Scientist: The target is bacterial small ribosomal subunit protein uS17: MAELQKDTSAATRGENLQRHSRKTRVGMVVSDKMQKTVVVSIERRVQHPVYGKMVRRTKKLKAHDEQNEAKTGDTVRIMETRPLSKDKRWRVVEIIERAR

The starting binder is a nanobody: QVQLQESGGGLVQAGGSLRLSCAGSGRTLLITITAWFRQAPGKEREFVSSIESDDGSTVYRDSVKGRFTIARDNAANAVYLQMNSLKPEDTAVYYCAALLFGEEGLYWGQGTQVTVSS

Predicted starting complex, target first:
Amino acid sequence: MAELQKDTSAATRGENLQRHSRKTRVGMVVSDKMQKTVVVSIERRVQHPVYGKMVRRTKKLKAHDEQNEAKTGDTVRIMETRPLSKDKRWRVVEIIERAR
Amino acid sequence: QVQLQESGGGLVQAGGSLRLSCAGSGRTLLITITAWFRQAPGKEREFVSSIESDDGSTVYRDSVKGRFTIARDNAANAVYLQMNSLKPEDTAVYYCAALLFGEEGLYWGQGTQVTVSS
Repeated sequence: MAELQKDTSAATRGENLQRHSRKTRVGMVVSDKMQKTVVVSIERRVQHPVYGKMVRRTKKLKAHDEQNEAKTGDTVRIMETRPLSKDKRWRVVEIIERAR
Repeated sequence: QVQLQESGGGLVQAGGSLRLSCAGSGRTLLITITAWFRQAPGKEREFVSSIESDDGSTVYRDSVKGRFTIARDNAANAVYLQMNSLKPEDTAVYYCAALLFGEEGLYWGQGTQVTVSS
């Protein structure tokens, strides 16, 4: 019962509070070896710590994939969500292009 | 936009080697990941390997790990797939694809045929 309240009220309320600030990213799935979790490679622009110029850097993010639908090679959109585990703060919301 | 052209396919006997090339033109500086896919007749296209433009990180499907090597040559604006210890099951059309920064879809080459005879 407490989990149901958390799942329905807290999750819904948190989603509503973050609706206009939720970040989405597009990237390629580079690992699908875990249950309900994919690793997605995302490029971002960051300031180089020594030279100060803007450079492109990749980052690998764990994203939740409830149905195990995304496979390595797929292009996916992921959306920021509440922490689902220590390192998982994203979920797959769309498979933009299936590799298969 | 980019254009990708694969080359290097052909007929080879089992145990042999081939090197595929993916030559890029256009806005190739926007490429974030270049990947190889393959499709055998009557089967779904499958991921083979990828390389990230930023740090050179590579990914391989399990069945080719240790046999295939992906590498990038920035001077030639090309990505290569070195295929060693080829098996008949590697027979497929091989496609190069690229994901560009800021875009949501892949750019695809036209494919190159690899045929491995027993």

Where does it sit?

Colleague: The structures and binding effects here are all computed, not measured. The nanobody lies across the target's strands and neighboring loops. CDR1 meets target M28, E43 and R56, while CDR2 reaches target V30, S41, T58 and K60. CDR3 covers target G27, R77 and E97, and framework residues touch the target's C-terminal tail.

Scientist: Binder E52, in CDR2, hydrogen-bonds to target S41 and forms a salt bridge with target K60. What's the likely effect of E52->W?

Colleague: A large predicted loss in binding. The candidate has no reliable placement, so its contacts are unknown. Tryptophan may be too bulky here.

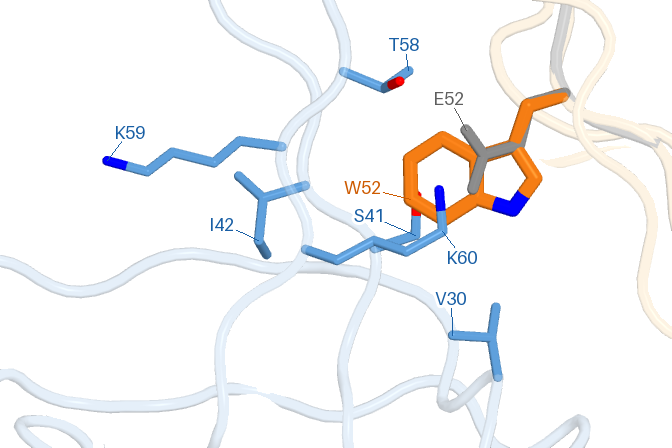
E52->W overlaid on the baseline pose near target S41, T58 and K60, with the old side chain gray, the new one orange and target residues blue. In every panel, a dashed line is a polar contact in that particular model; a bond that most other predictions lack is treated as absent in the text.

Scientist: In CDR3, L106 rests against target M28 and E97, and its backbone hydrogen-bonds to the latter. Would L106->F make a stronger or weaker binder?

Colleague: Much weaker, as modelled, with no dependable pose. A rigid, nonpolar ring may fit poorly beside the acidic target E97.

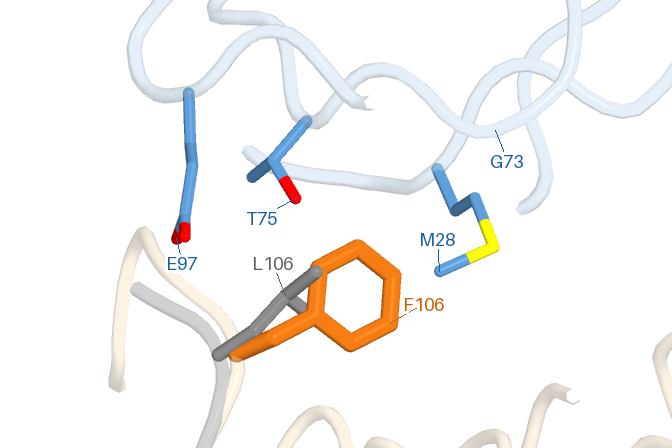
L106->F overlaid on the baseline pose near target M28 and E97.

Scientist: The backbone of L29, in CDR1, hydrogen-bonds to target R56. Does binding get worse or better with L29->E?

Colleague: Neither is expected. The glutamate only grazes that arginine and forms no salt bridge, which suggests that a nearby opposite charge is not enough.

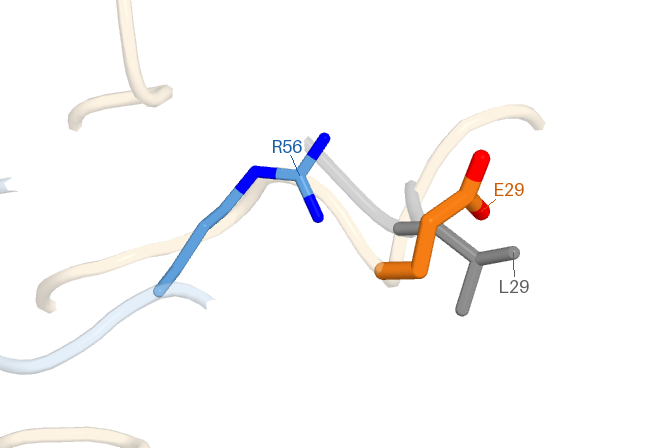
L29->E beside target R56.

Scientist: L30 in CDR1 just brushes target R56, as G105 in CDR3 does target E97. Are L30->V and G105->N tolerated together?

Colleague: No, predicted affinity falls sharply, and the pose is uncertain. The loop may need glycine's flexibility, but the two effects can't be separated.

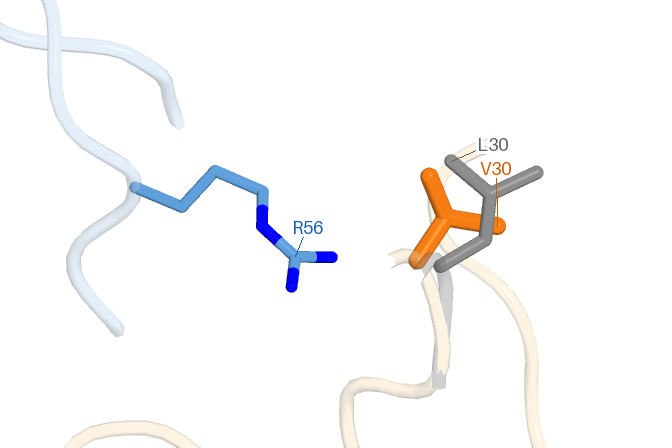
L30->V overlaid on the baseline pose beside target R56.

Scientist: Take binder L30 again, near target R56, and binder E52, bonded to target S41 and K60. Does L30->Y with E52->W reduce affinity?

Colleague: Yes, computed affinity drops steeply, and no clear pose emerges. The tryptophan does that alone, so this says little about the tyrosine.

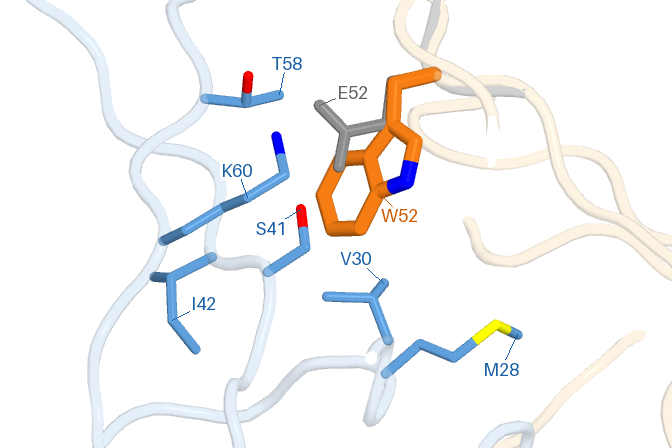
E52->W overlaid on the baseline pose near target V30, S41 and K60.

Scientist: What's the likely effect of pairing L30->Y, by target R56, with L106->D, replacing the leucine against target M28 and E97?

Colleague: A large predicted loss, without a trustworthy pose. Aspartate could be repelled by target E97, though the tyrosine may contribute too.

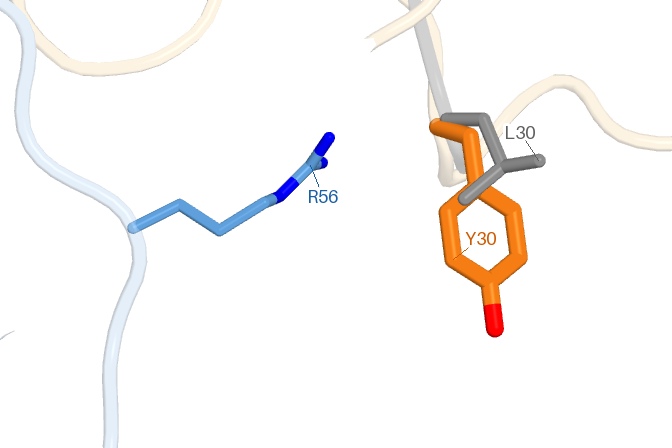
L30->Y overlaid on the baseline pose beside target R56.

Scientist: L99 in CDR3 lies against target G27. Would you call the L99->Y candidate stronger or weaker?

Colleague: Far weaker, by prediction, and its placement is unresolved. Against a glycine, the leucine sits close to the target's backbone, perhaps leaving no room for tyrosine.

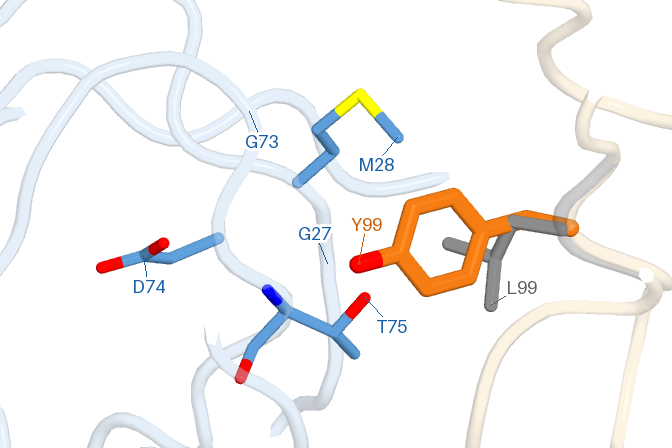
L99->Y overlaid on the baseline pose near target G27, M28 and T75.

Scientist: D54 in CDR2 touches target R57 and hydrogen-bonds to target T58, while binder L29 has its backbone bond to target R56. Is binding worse or better with L29->S and D54->Y?

Colleague: Much worse in the prediction, with no convincing pose. Since position 29 accepts glutamate, I suspect the bulky tyrosine, but neither substitution is isolated.

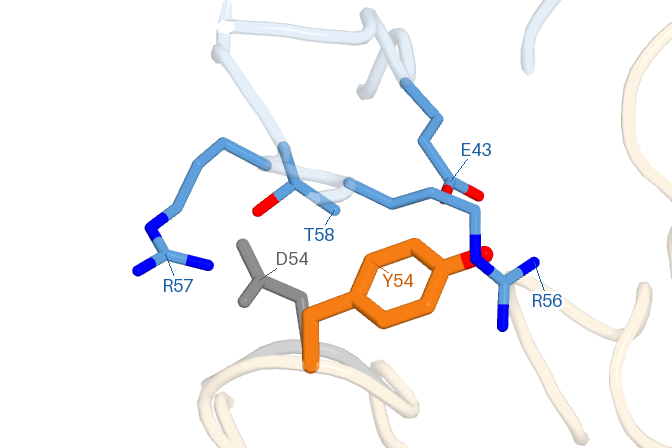
D54->Y overlaid on the baseline pose near target R56, R57 and T58.

Scientist: Binder G105 only skims target E97. Is G105->D alone tolerated?

Colleague: No, a large loss of affinity is predicted, and the contacts can't be assigned. Aspartate may repel that glutamate, or any side chain may strain the loop, which would also fit the asparagine candidate.

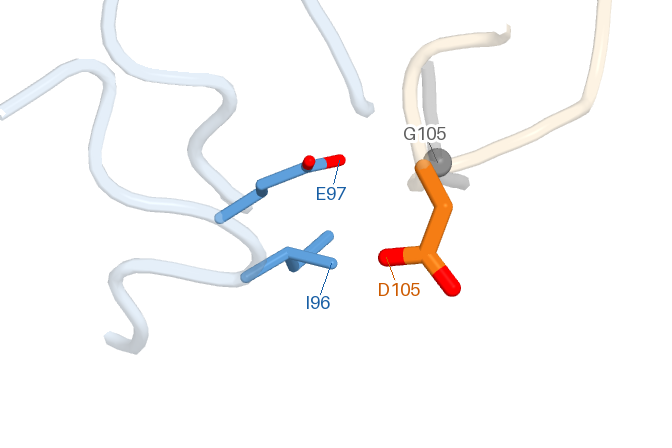
G105->D overlaid on the baseline pose near target I96 and E97.

Scientist: T32 in CDR1 sits against target E43. Does T32->V reduce affinity?

Colleague: Yes, modelled affinity decreases, and the pose is doubtful. Valine has a similar shape but no hydroxyl, so polarity may matter beside that glutamate.

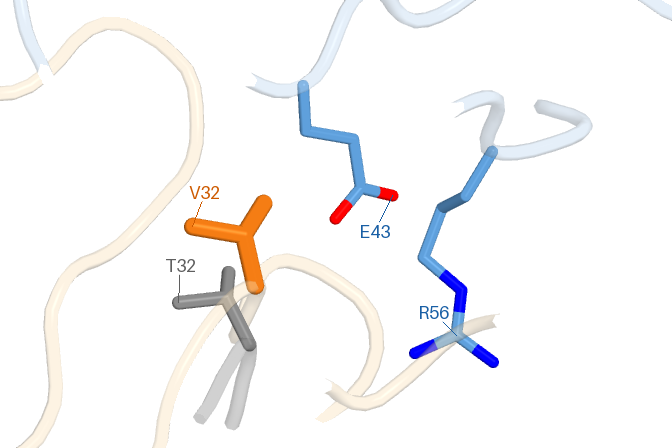
T32->V near target E43 and R56.

Scientist: Binder L30 lightly touches target R56, and S57 in CDR2 lightly touches target K60. What's the likely effect of L30->F with S57->N?

Colleague: A predicted loss. Both side chains grow, but without a reliable pose the contacts offer no explanation.

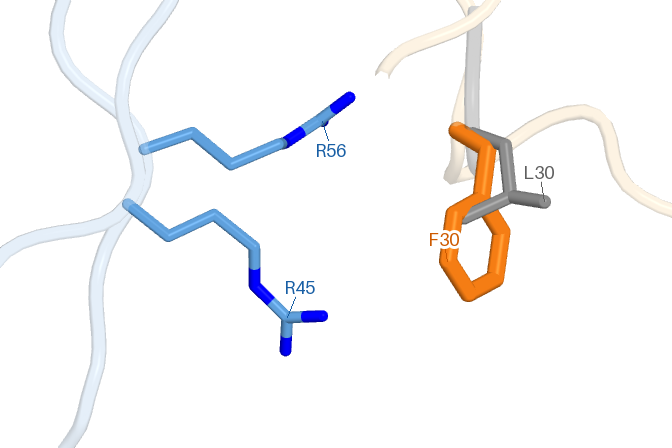
L30->F near target R45 and R56.

Scientist: Back to binder L106, against target M28 and E97. Would L106->R be stronger or weaker?

Colleague: Stronger, as predicted by the modelling, and it becomes the baseline. Arginine keeps the backbone bond to target E97 and adds a salt bridge with it. It also hydrogen-bonds to target T75 and the backbone of target G73, E97 and R98. A long, positive hydrogen-bond donor seems to suit this oxygen-rich patch as phenylalanine and aspartate cannot.

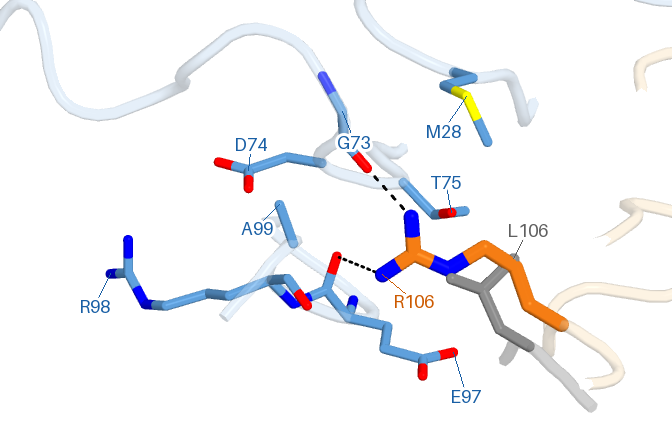
L106->R among target G73, T75, E97 and R98.

Scientist: S50 in CDR2 hardly reaches target V30. Does binding get worse or better with S50->I?

Colleague: Neither, by prediction, so the baseline stays. Isoleucine meets target M28, but binder A35 loses its contact there, binder F47 leaves target G73, and binder R106 loses its bond to target T75. The gain and losses may cancel.

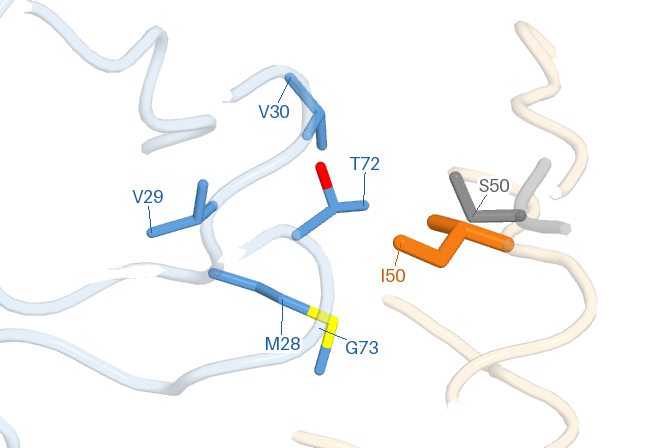
S50->I near target M28 and V30.

Scientist: Binder E52 has those bonds to target S41 and K60. Is E52->P tolerated without loss of affinity?

Colleague: Yes, predicted affinity even improves greatly, and the proline joins R106 in the baseline. It gives up both bonds and rests against target T58, while binder L99 gains contact with target T75. The compact ring may favor a useful loop shape. So tryptophan's problem is more plausibly bulk than the missing salt bridge.

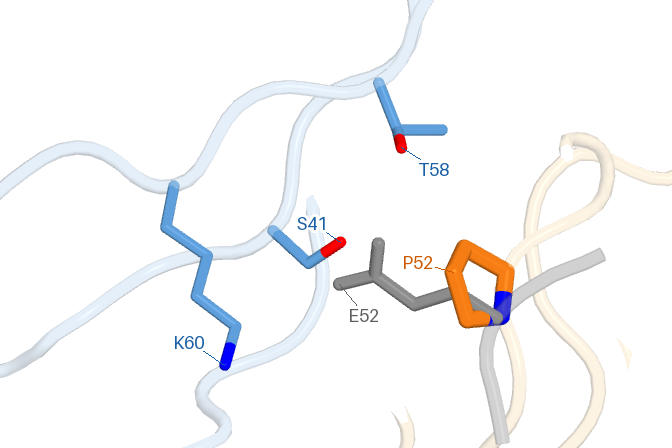
E52->P near target S41, T58 and K60.

Scientist: Binder T32 contacts target E43, and binder D54 hydrogen-bonds to target T58. Does T32->A with D54->Q reduce affinity?

Colleague: Yes, it is expected to decrease. Alanine scarcely reaches target E43, and glutamine leaves target T58 for target R56. Binder I31 and I33 gain contacts, but binder L29 loses its backbone bond. The lost hydrogen bonds may outweigh the added packing, and either substitution could be responsible.

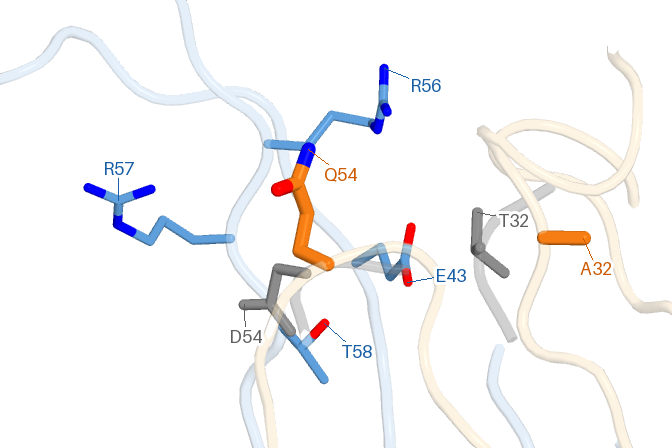
T32->A and D54->Q near target E43, R56 and T58.

Scientist: S53 in CDR2 hydrogen-bonds to target E43 and touches target R56, while binder S50 grazes target V30. What's the likely effect of S50->I with S53->N?

Colleague: A predicted gain, and both enter the baseline. Isoleucine lies against target M28, and asparagine hydrogen-bonds to target R56 in place of target E43. Some contacts go, including binder P52's with target T58 and binder R106's backbone bond to target E97. Isoleucine alone is neutral on an earlier baseline, which hints at the asparagine or the combination.

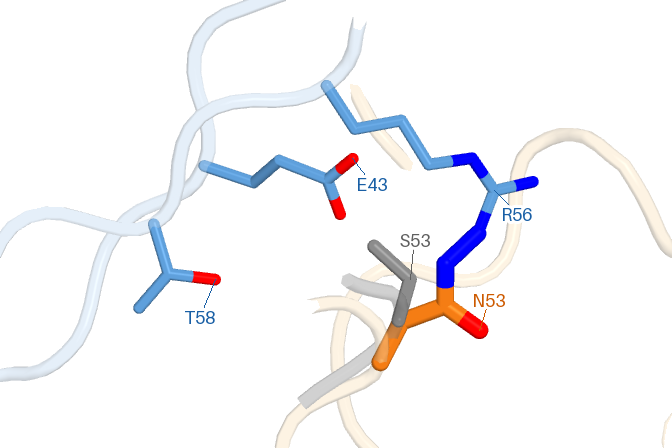
S53->N near target E43, R56 and T58.

Scientist: Binder D54 now simply leans on target T58. Would D54->G be stronger or weaker?

Colleague: Neither; computed binding is comparable, and the baseline keeps aspartate. Glycine makes only faint contact with target E43 and T58, but binder P52 and R106 regain the contacts just lost, perhaps compensating.

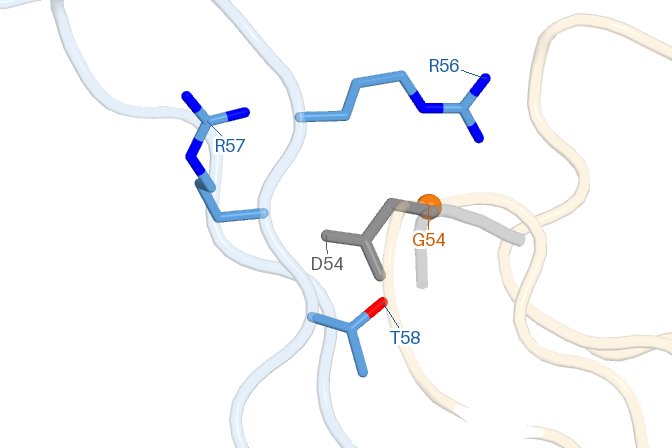
D54->G near target R56, R57 and T58.

Scientist: Binder T32 still touches target E43, and binder S57 now hydrogen-bonds to target K60. Is binding worse or better with T32->D and S57->G?

Colleague: Far worse, the prediction says. Aspartate forms a salt bridge with target R56, and binder I33 and P52 gain contacts, but glycine loses the bond to target K60. That loss, a looser CDR2 or repulsion between aspartate and target E43 could each contribute.

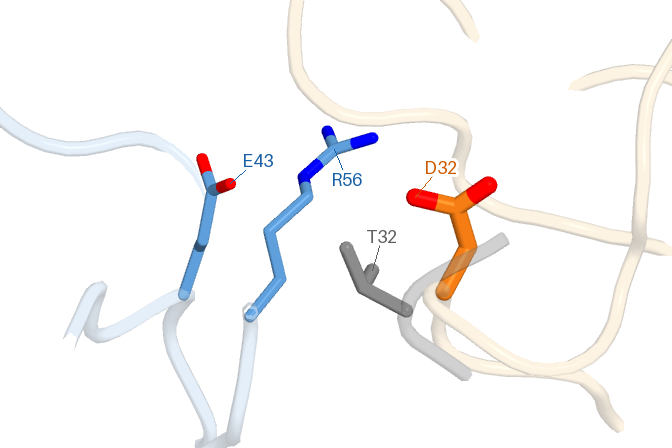
T32->D near target E43 and R56.

Scientist: Which design comes out best overall?

Colleague: The one carrying S50->I, E52->P, S53->N and L106->R: QVQLQESGGGLVQAGGSLRLSCAGSGRTLLITITAWFRQAPGKEREFVSIIPNDDGSTVYRDSVKGRFTIARDNAANAVYLQMNSLKPEDTAVYYCAALLFGEEGRYWGQGTQVTVSS

It is predicted to bind far better than the start, with a confidently modelled interface.

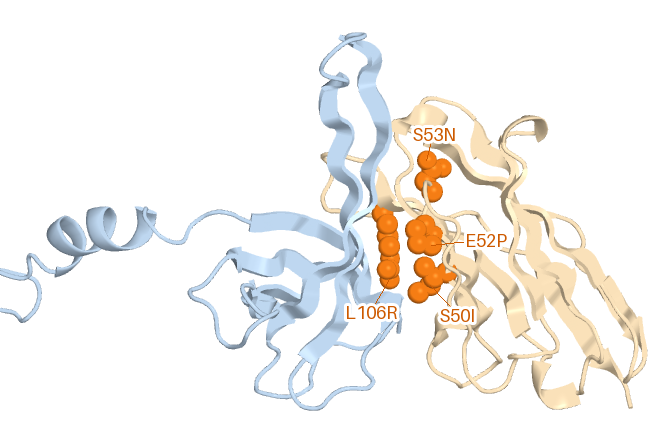
The final complex, with the target pale blue, the binder pale orange and the substituted side chains as orange spheres.

Scientist: So what does this target want from a binder?

Colleague: The predictions favor nonpolar packing surrounded by well-placed polar contacts. Binder I33, A35 and I50 cover target M28, binder L99 lies over target G27, and binder F101 meets target E43 through R45. Binder E104 and E44 pair with target R77 and R100, respectively.

The clearest preferences in the binder are arginine at 106, facing target E97 and nearby backbone oxygens, and compact proline at 52. Asparagine at 53, bonding to target R56, is favored together with isoleucine at 50.

The predictions also favor keeping binder T32, L99 and G105, and avoiding tryptophan at 52, tyrosine at 99, phenylalanine at 106 and aspartate at 105. Glutamate at 29 and glycine at 54 appear tolerated. Substitutions at binder 30 and 57 occur only in unfavorable pairs, so their individual roles remain uncertain.